Researcher: The surface our binder covers is a stretch of beta strands on a DUF4402 domain-containing protein from Sphingomonas.

The target is: MVRLGSTLMLLAAAALIPGGGPAAAPVAASPKAAAQAQLVRPLTLTRIADMDFAALGVTTGGTATINPFNGTMSLSGGLVALGGTVSPARYAGAATKNGMVNIRVPNQPVLIRRVGGTETLTVGNFTLDGQDKRMMTSYGVFNFAVGARITVPAGTVEGLYTGEIDVTVNYP

The starting minibinder is: SNREELKELAMEFLEGELSREEFKREAKEVYEEMKRSGEFERDSAYKRLVEALLESENEEEAERYAEIIMNDGIIEIKVKISK

Folding the sequences together gives this model.
């Protein structure tokens, strides 16, 4: 008899064959596959704010850490805050509504460099403001923030230090 | 320059040649001159450093700010985000 284990499964899969008329109406496997394909939209990701530790005064050196949940900065050692706006990195994105995305932050330290010079500082310990897997709203949007820790040695040369971090978002 | 004058005052304070109140008094005069001359317009962190010194309430705070002034120890950190 006609058996076909390949076409899908079917279910009962009365045979046929893709592309038939009445079978099209109750094609469980085919509509399921098509629905999955159409639930996935191109991800978009918009930078809302750079991560900003603002201005720091350095004596003996220390660390600065930005909490991604509330945007506060904590200092240890010989660092003092000299004002300015502190911010975690903030993103807004759009994806398939009611879907899920994975957010990835760097898992290794990143170097940032003094503008106009060759001096570097290390930023690491990247953190998210929640789980790395996020369920989309019914409108297909999501927001997240990224915190980190910077280590500032004694004797760090004055100036503006900048760098880039890679944050990626993917469908599972 | 006004920055070098502040460094000299900071050194004198850290070496014990000025009291905290004497240091703050002299630094205030330099601060007012820097405001009048526009020297702070491109360096708001330095302005905040000098203001923090002038507002310091104890020896430890003043020493900390004086050390930063003497050593040019201001950094600004901005980490840009890639797409």
């Amino acid at each position: 008899m006609v058996r076909l284990g390949s076409t899908l499964m079917l279910l009962a899969a009365a045979a046929l064959i893709p592309g038939g008329g009445p079978a099209a109406a109750p094609v469980a496997a085919s509509p399921k596959a098509a629905a999955q394909a159409q639930l996935v939209r191109p991800l978009t990701l918009t930078r809302i704010a750079d991560m900003d530790f603002a201005a720091l005064g350095v004596t003996t050196g220390g660390t600065a850490t930005i909490n991604p949940f509330n945007g506060t900065m904590s200092l240890s050692g010989g660092l003092v805050a000299l004002g300015g706006t502190v911010s975690p990195a903030r993103y807004a994105g759009a994806a398939t509504k009611n879907g899920m995305v994975n957010i990835r932050v760097p898992n290794q330290p990143v170097l940032i460099r003094r503008v106009g010079g060759t001096e570097t500082l290390t930023v690491g310990n990247f953190t998210l403001d929640g789980q790395d897997k996020r369920m989309m709203t019914s409108y297909g949007v999501f927001n997240f923030a990224v915190g980190a820790r910077i280590t500032v040695p004694a004797g760090t040369v004055e100036g503006l230090y900048t760098g880039e971090i890679d944050v990626t978002v993917n469908y599972p | 320059s006004n920055r070098e004058e502040l460094k000299e005052l900071a050194m004198e304070f850290l070496e014990g040649e000025l009291s905290r109140e004497e240091f703050k008094r002299e630094a205030k005069e330099v601060y007012e001159e820097m405001k009048r001359s526009g020297e702070f317009e491109r360096d708001s962190a330095y302005k905040r450093l000098v203001e923090a010194l002038l507002e310091s309430e104890n020896e430890e705070e003043a020493e900390r700010y004086a050390e930063i002034i003497m050593n040019d120890g201001i950094i600004e950190i901005k980490v840009k985000i890639s797409k």

How do they fit together?

Modeller: The binder's C-terminal strand, I74 to S82, pairs with target strands on both sides, around M51 to L56 and G159 to I165. Its third and fourth helices rest on target L82 and V80. Every structure here is computed, and every verdict on binding is a prediction from a modelled interface, not a measurement.

Researcher: What happens with L49M+Y65D+G73Y+V79F in the binder?

Modeller: It is expected to be a much weaker binder than the start, which remains the current lead. No reliable pose emerges. Binder V79 lay against target I165 and G73 bonded to the backbone of target V58, so aromatic rings may crowd those sites, but any of the mutations could be responsible.

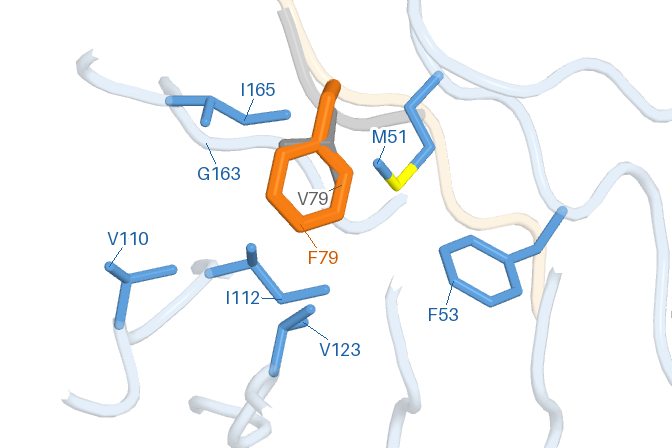
V79F near target M51, F53 and I165, with the old side chain gray, the new one orange and target residues blue. These views use one predicted model apiece and draw its polar contacts as dashes; the text goes by what most predictions agree on, which may be fewer bonds.

Researcher: And R64S, in the fourth helix?

Modeller: Predicted binding is about the same, so the lead stays. Arginine rested on target V80, while serine only grazes target T59. That arginine contact seems dispensable.

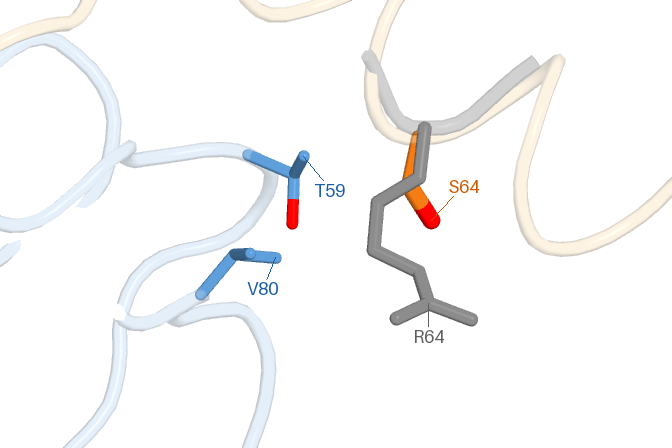
R64S with target T59 and V80.

Researcher: How does R48H+D72P fare?

Modeller: By the model, it is far less likely to bind. Histidine keeps arginine's contacts with target L82 and G83, and proline removes a negative charge near target E158, so the contacts don't explain the drop. Proline might strain the loop leading into the binder's strand.

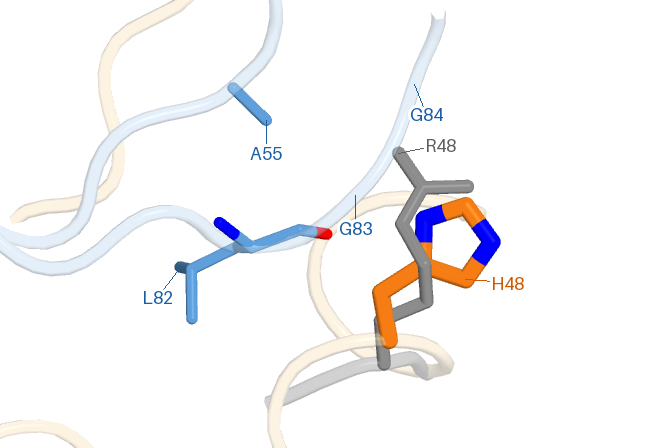
R48H with target L82 and G83.

Researcher: What about S82K, near the strand's end?

Modeller: This one is expected to be a stronger binder and becomes the current lead. Serine hydrogen-bonded to target I165 and D166. Lysine keeps the backbone pairing with I165 and lies along target E164 and D166, where its positive charge probably suits the acidic surface.

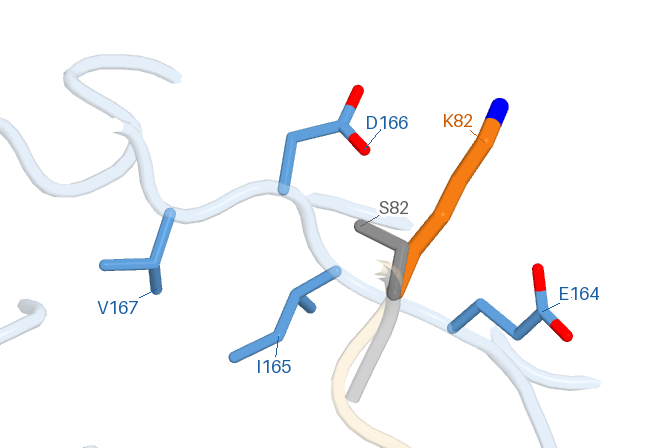
S82K with target E164, I165 and D166.

Researcher: What does R48I+I81A do on that background?

Modeller: The model makes it more likely to bind, and both mutations carry forward. I48 gives up arginine's hydrogen bond to target L82 but still rests on that leucine. A81 loses target A89 while staying against R47 and Y91. A smaller residue may let the strand settle, though neither mutation is tested alone.

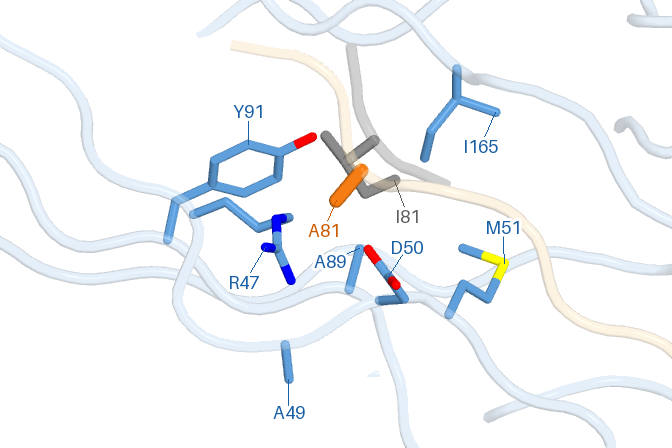
I81A with target R47, D50, A89 and Y91.

Researcher: Next round, E5R+I48R+E67R+K82S?

Modeller: A weaker binder is expected, so the lead holds. In the lead, K82 forms a salt bridge with target D166 and backbone bonds to Y91 and I165, all of which serine loses. That fits the earlier gain from lysine, although R48 also returns. Binder positions 5 and 67 make little or no target contact.

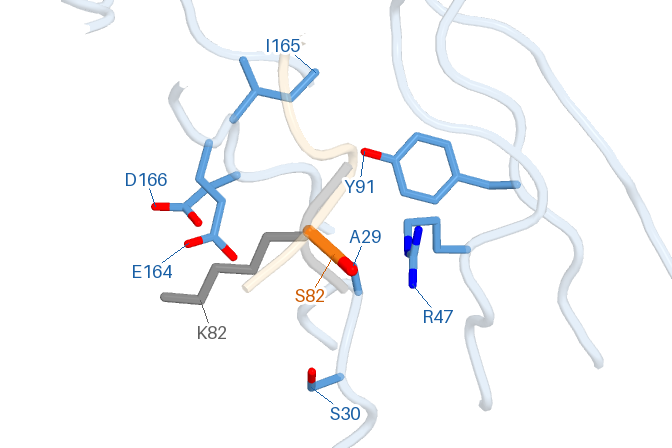
K82S with target Y91, E164, I165 and D166.

Researcher: And E67K+I74M+E76Q+K83R?

Modeller: It is much less likely to bind than the lead, by the model. M74 and Q76 preserve the old contacts. R83 loosens lysine's hold on target L45, and binder D72 sits closer to the like-charged target E158. These shifts seem too small to explain the loss.

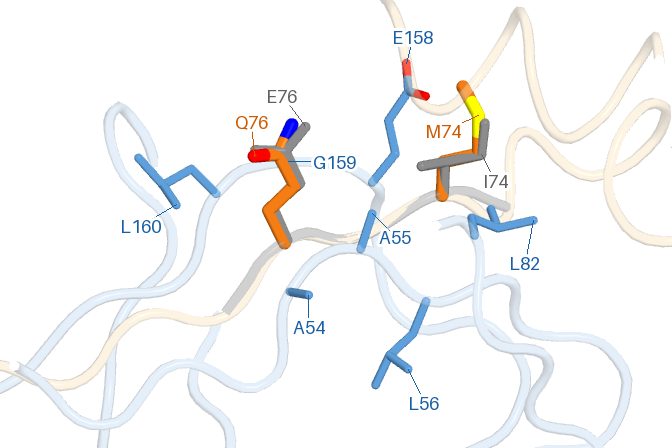
E76Q and I74M with target A55, L82, G159 and L160.

Researcher: What comes of A45K+G73N+E76M+I77K?

Modeller: Expect a far weaker binder, with no dependable pose. Binder I77 sat against target F53 and I150, and burying a charge among those hydrophobic residues is a plausible cause, though it is not isolated.

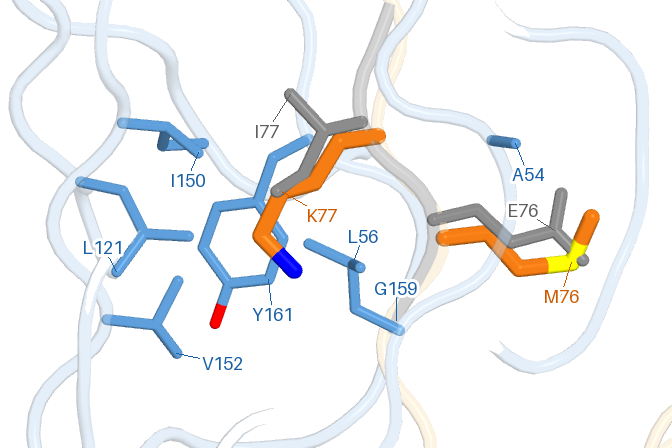
I77K and E76M with target A54, L56, I150 and Y161.

Researcher: How about I74L+V79Q?

Modeller: The model rates it far less likely to bind. Leucine loses isoleucine's contact with target L82. Glutamine reaches further than valine, to target I112 and V123, but puts a polar amide in a greasy pocket. Either could be costly.

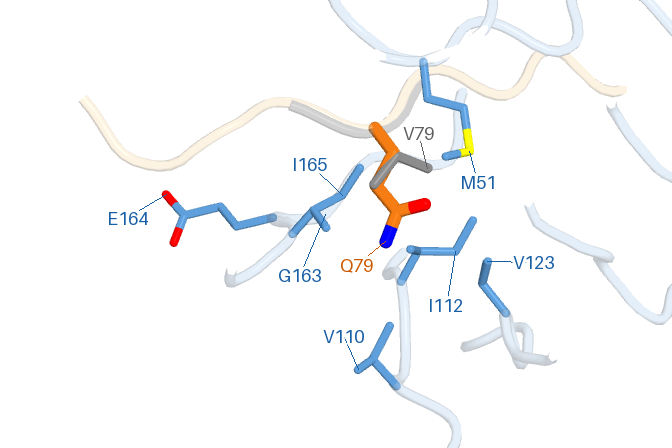
V79Q with target I112, V123 and I165.

Researcher: And D72E+E76M+K80Q+K83R?

Modeller: That is expected to be a weaker binder than the lead. E72 and M76 make much the same contacts as before, but Q80 loses lysine's contact with target E164, and R83 leaves target L45. The loss may come from this looser strand end.

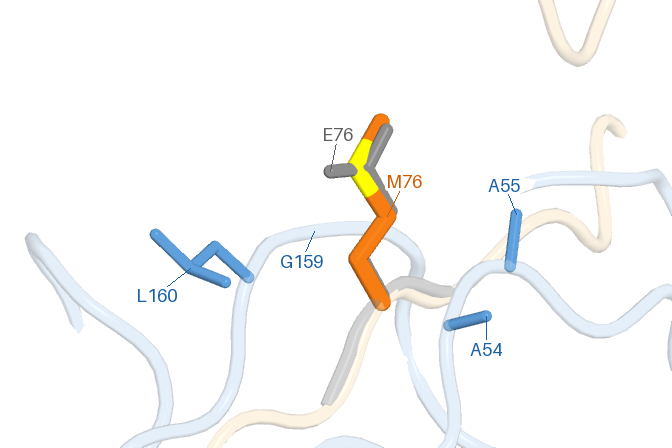
E76M with target A55, G159 and L160.

Researcher: What is predicted for R64L+E67D+I74N+K78E?

Modeller: It is much less likely to bind, and the model places it differently. Binder I74 no longer anchors on target L82 once it is asparagine. K78 lay by target D50 and D52, which would probably repel glutamate, and E78 has no lasting contact.

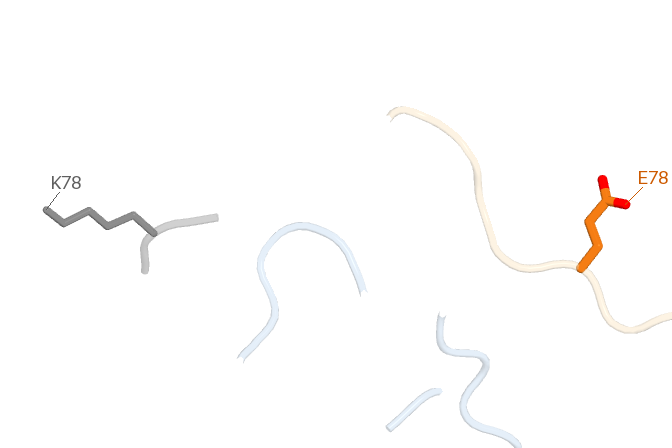
K78E, with the old binder laid onto the new pose and no target residue close enough to draw.

Researcher: Now Y65D+I68R+K80F+K83T?

Modeller: A much weaker binder is expected, and no trustworthy pose appears. Binder Y65 and I68 both covered target V80, so charges there may spoil a hydrophobic patch. Phenylalanine also removes K80's charge from beside target D50 and E164.

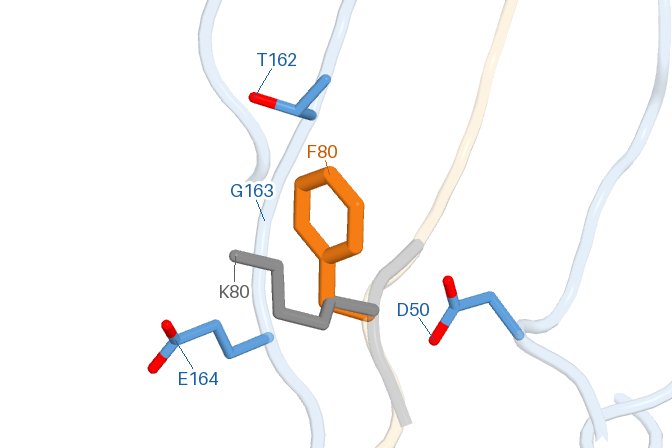
K80F with target D50 and E164.

Researcher: What does V79I do alone?

Modeller: It is about as likely to bind as the lead, by the model, and is not kept. Isoleucine retains valine's contacts and adds packing against target M51, F53, I112 and V123. The pocket seems to have room, but filling it brings no clear gain.

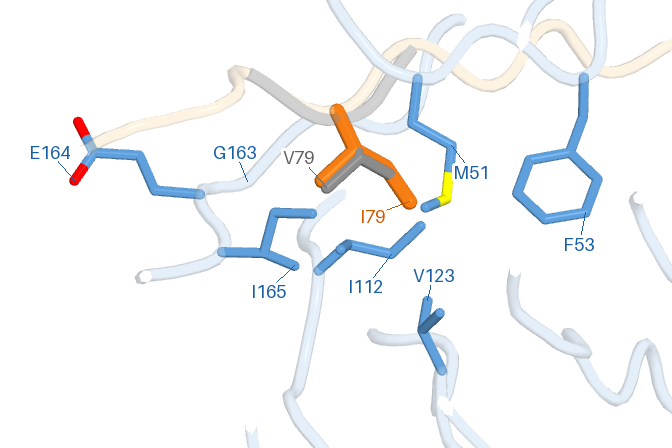
V79I with target M51, F53, I112 and V123.

Researcher: And E76I?

Modeller: Predicted binding is essentially unchanged, so the lead stays. Like glutamate, isoleucine lies on target A55 and L160 and pairs with the backbone of G159 and Y161. The charge appears unnecessary.

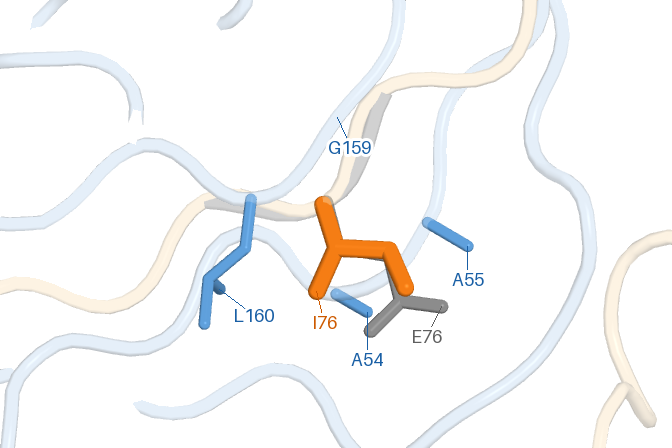
E76I with target A55 and L160.

Researcher: What about I68E+K82N?

Modeller: By the model, it is far less likely to bind, with no convincing pose. Glutamate puts a charge where isoleucine covered target G57, T59 and V80, and asparagine cannot form lysine's salt bridge with target D166. Both may contribute.

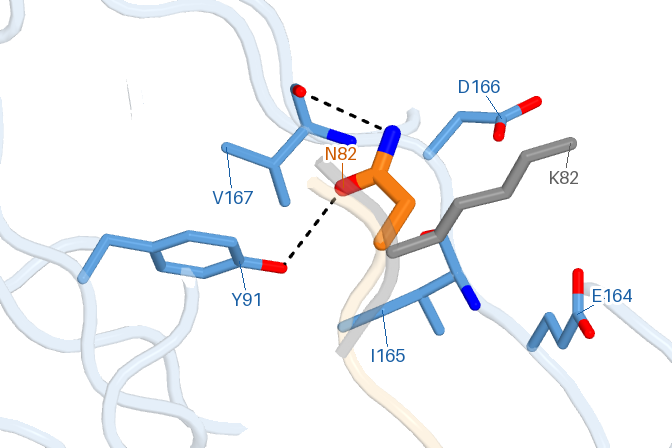
K82N with target Y91, E164 and D166.

Researcher: How does G73A+V79I+K82R+K83N compare?

Modeller: It is expected to be a stronger binder and becomes the current lead. A73 adds side-chain contact with target V58, and I79 fills its pocket as before. R82 forms salt bridges with target E164 as well as D166, and extends the backbone pairing to V167. N83 hydrogen-bonds to the backbone of target L45. Since V79I alone was neutral, the gain probably involves the other mutations or their combination.

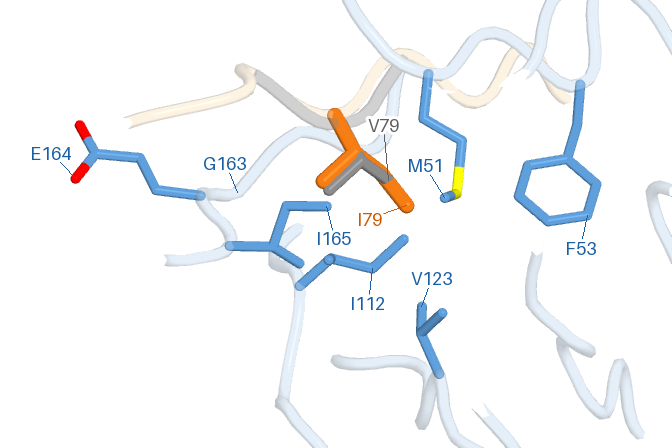
V79I with target M51, F53, I112, V123 and I165.

Researcher: And I74K on that lead?

Modeller: It is expected to be a much weaker binder, so it is not kept. Lysine still touches target L82 and pairs with the backbone of G159, so lost contacts are not the explanation. A branched hydrophobic side chain probably suits this spot better: the designs with methionine, leucine or asparagine here also fell sharply, though they carried other mutations.

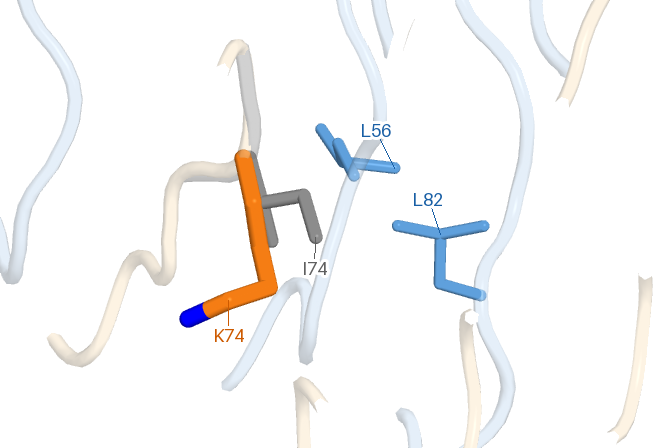
I74K with target L56 and L82.

Researcher: Which design is best overall?

Modeller: The current lead, which differs from the start by R48I+G73A+V79I+I81A+S82R+K83N. It is expected to be a much stronger binder than the start, and its modelled interface is confident.

Its sequence is: SNREELKELAMEFLEGELSREEFKREAKEVYEEMKRSGEFERDSAYKILVEALLESENEEEAERYAEIIMNDAIIEIKIKARN

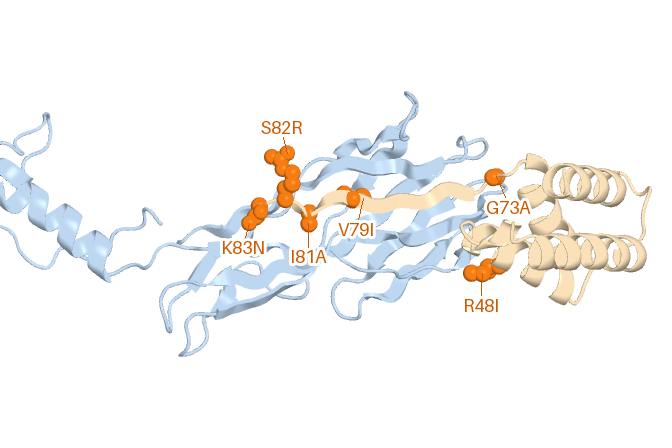
The final complex, with the target pale blue, the binder pale orange and side chains that differ from the start as orange spheres.

Researcher: So what does this target want from a binder?

Modeller: The predictions favor a strand paired along both edges, with isoleucine at binder 74 against target L82, hydrophobic residues at 75 and 77, and valine or isoleucine at 79. They also favor lysine or arginine at binder 82, facing target E164 and D166. The best design keeps lysines at 78 and 80 near target acids, alanines at 73 and 81, and asparagine at 83 against target L45. Its helices cover target L82 with I48 and L49, and target V80 with Y65 and I68. Binder 64 tolerates serine and 76 tolerates isoleucine.

The clearest thing to avoid is lysine at binder 74. Mutations made in combination also argue against charges at 65, 68 or 77, polar or aromatic residues at 79, and an acid at 78.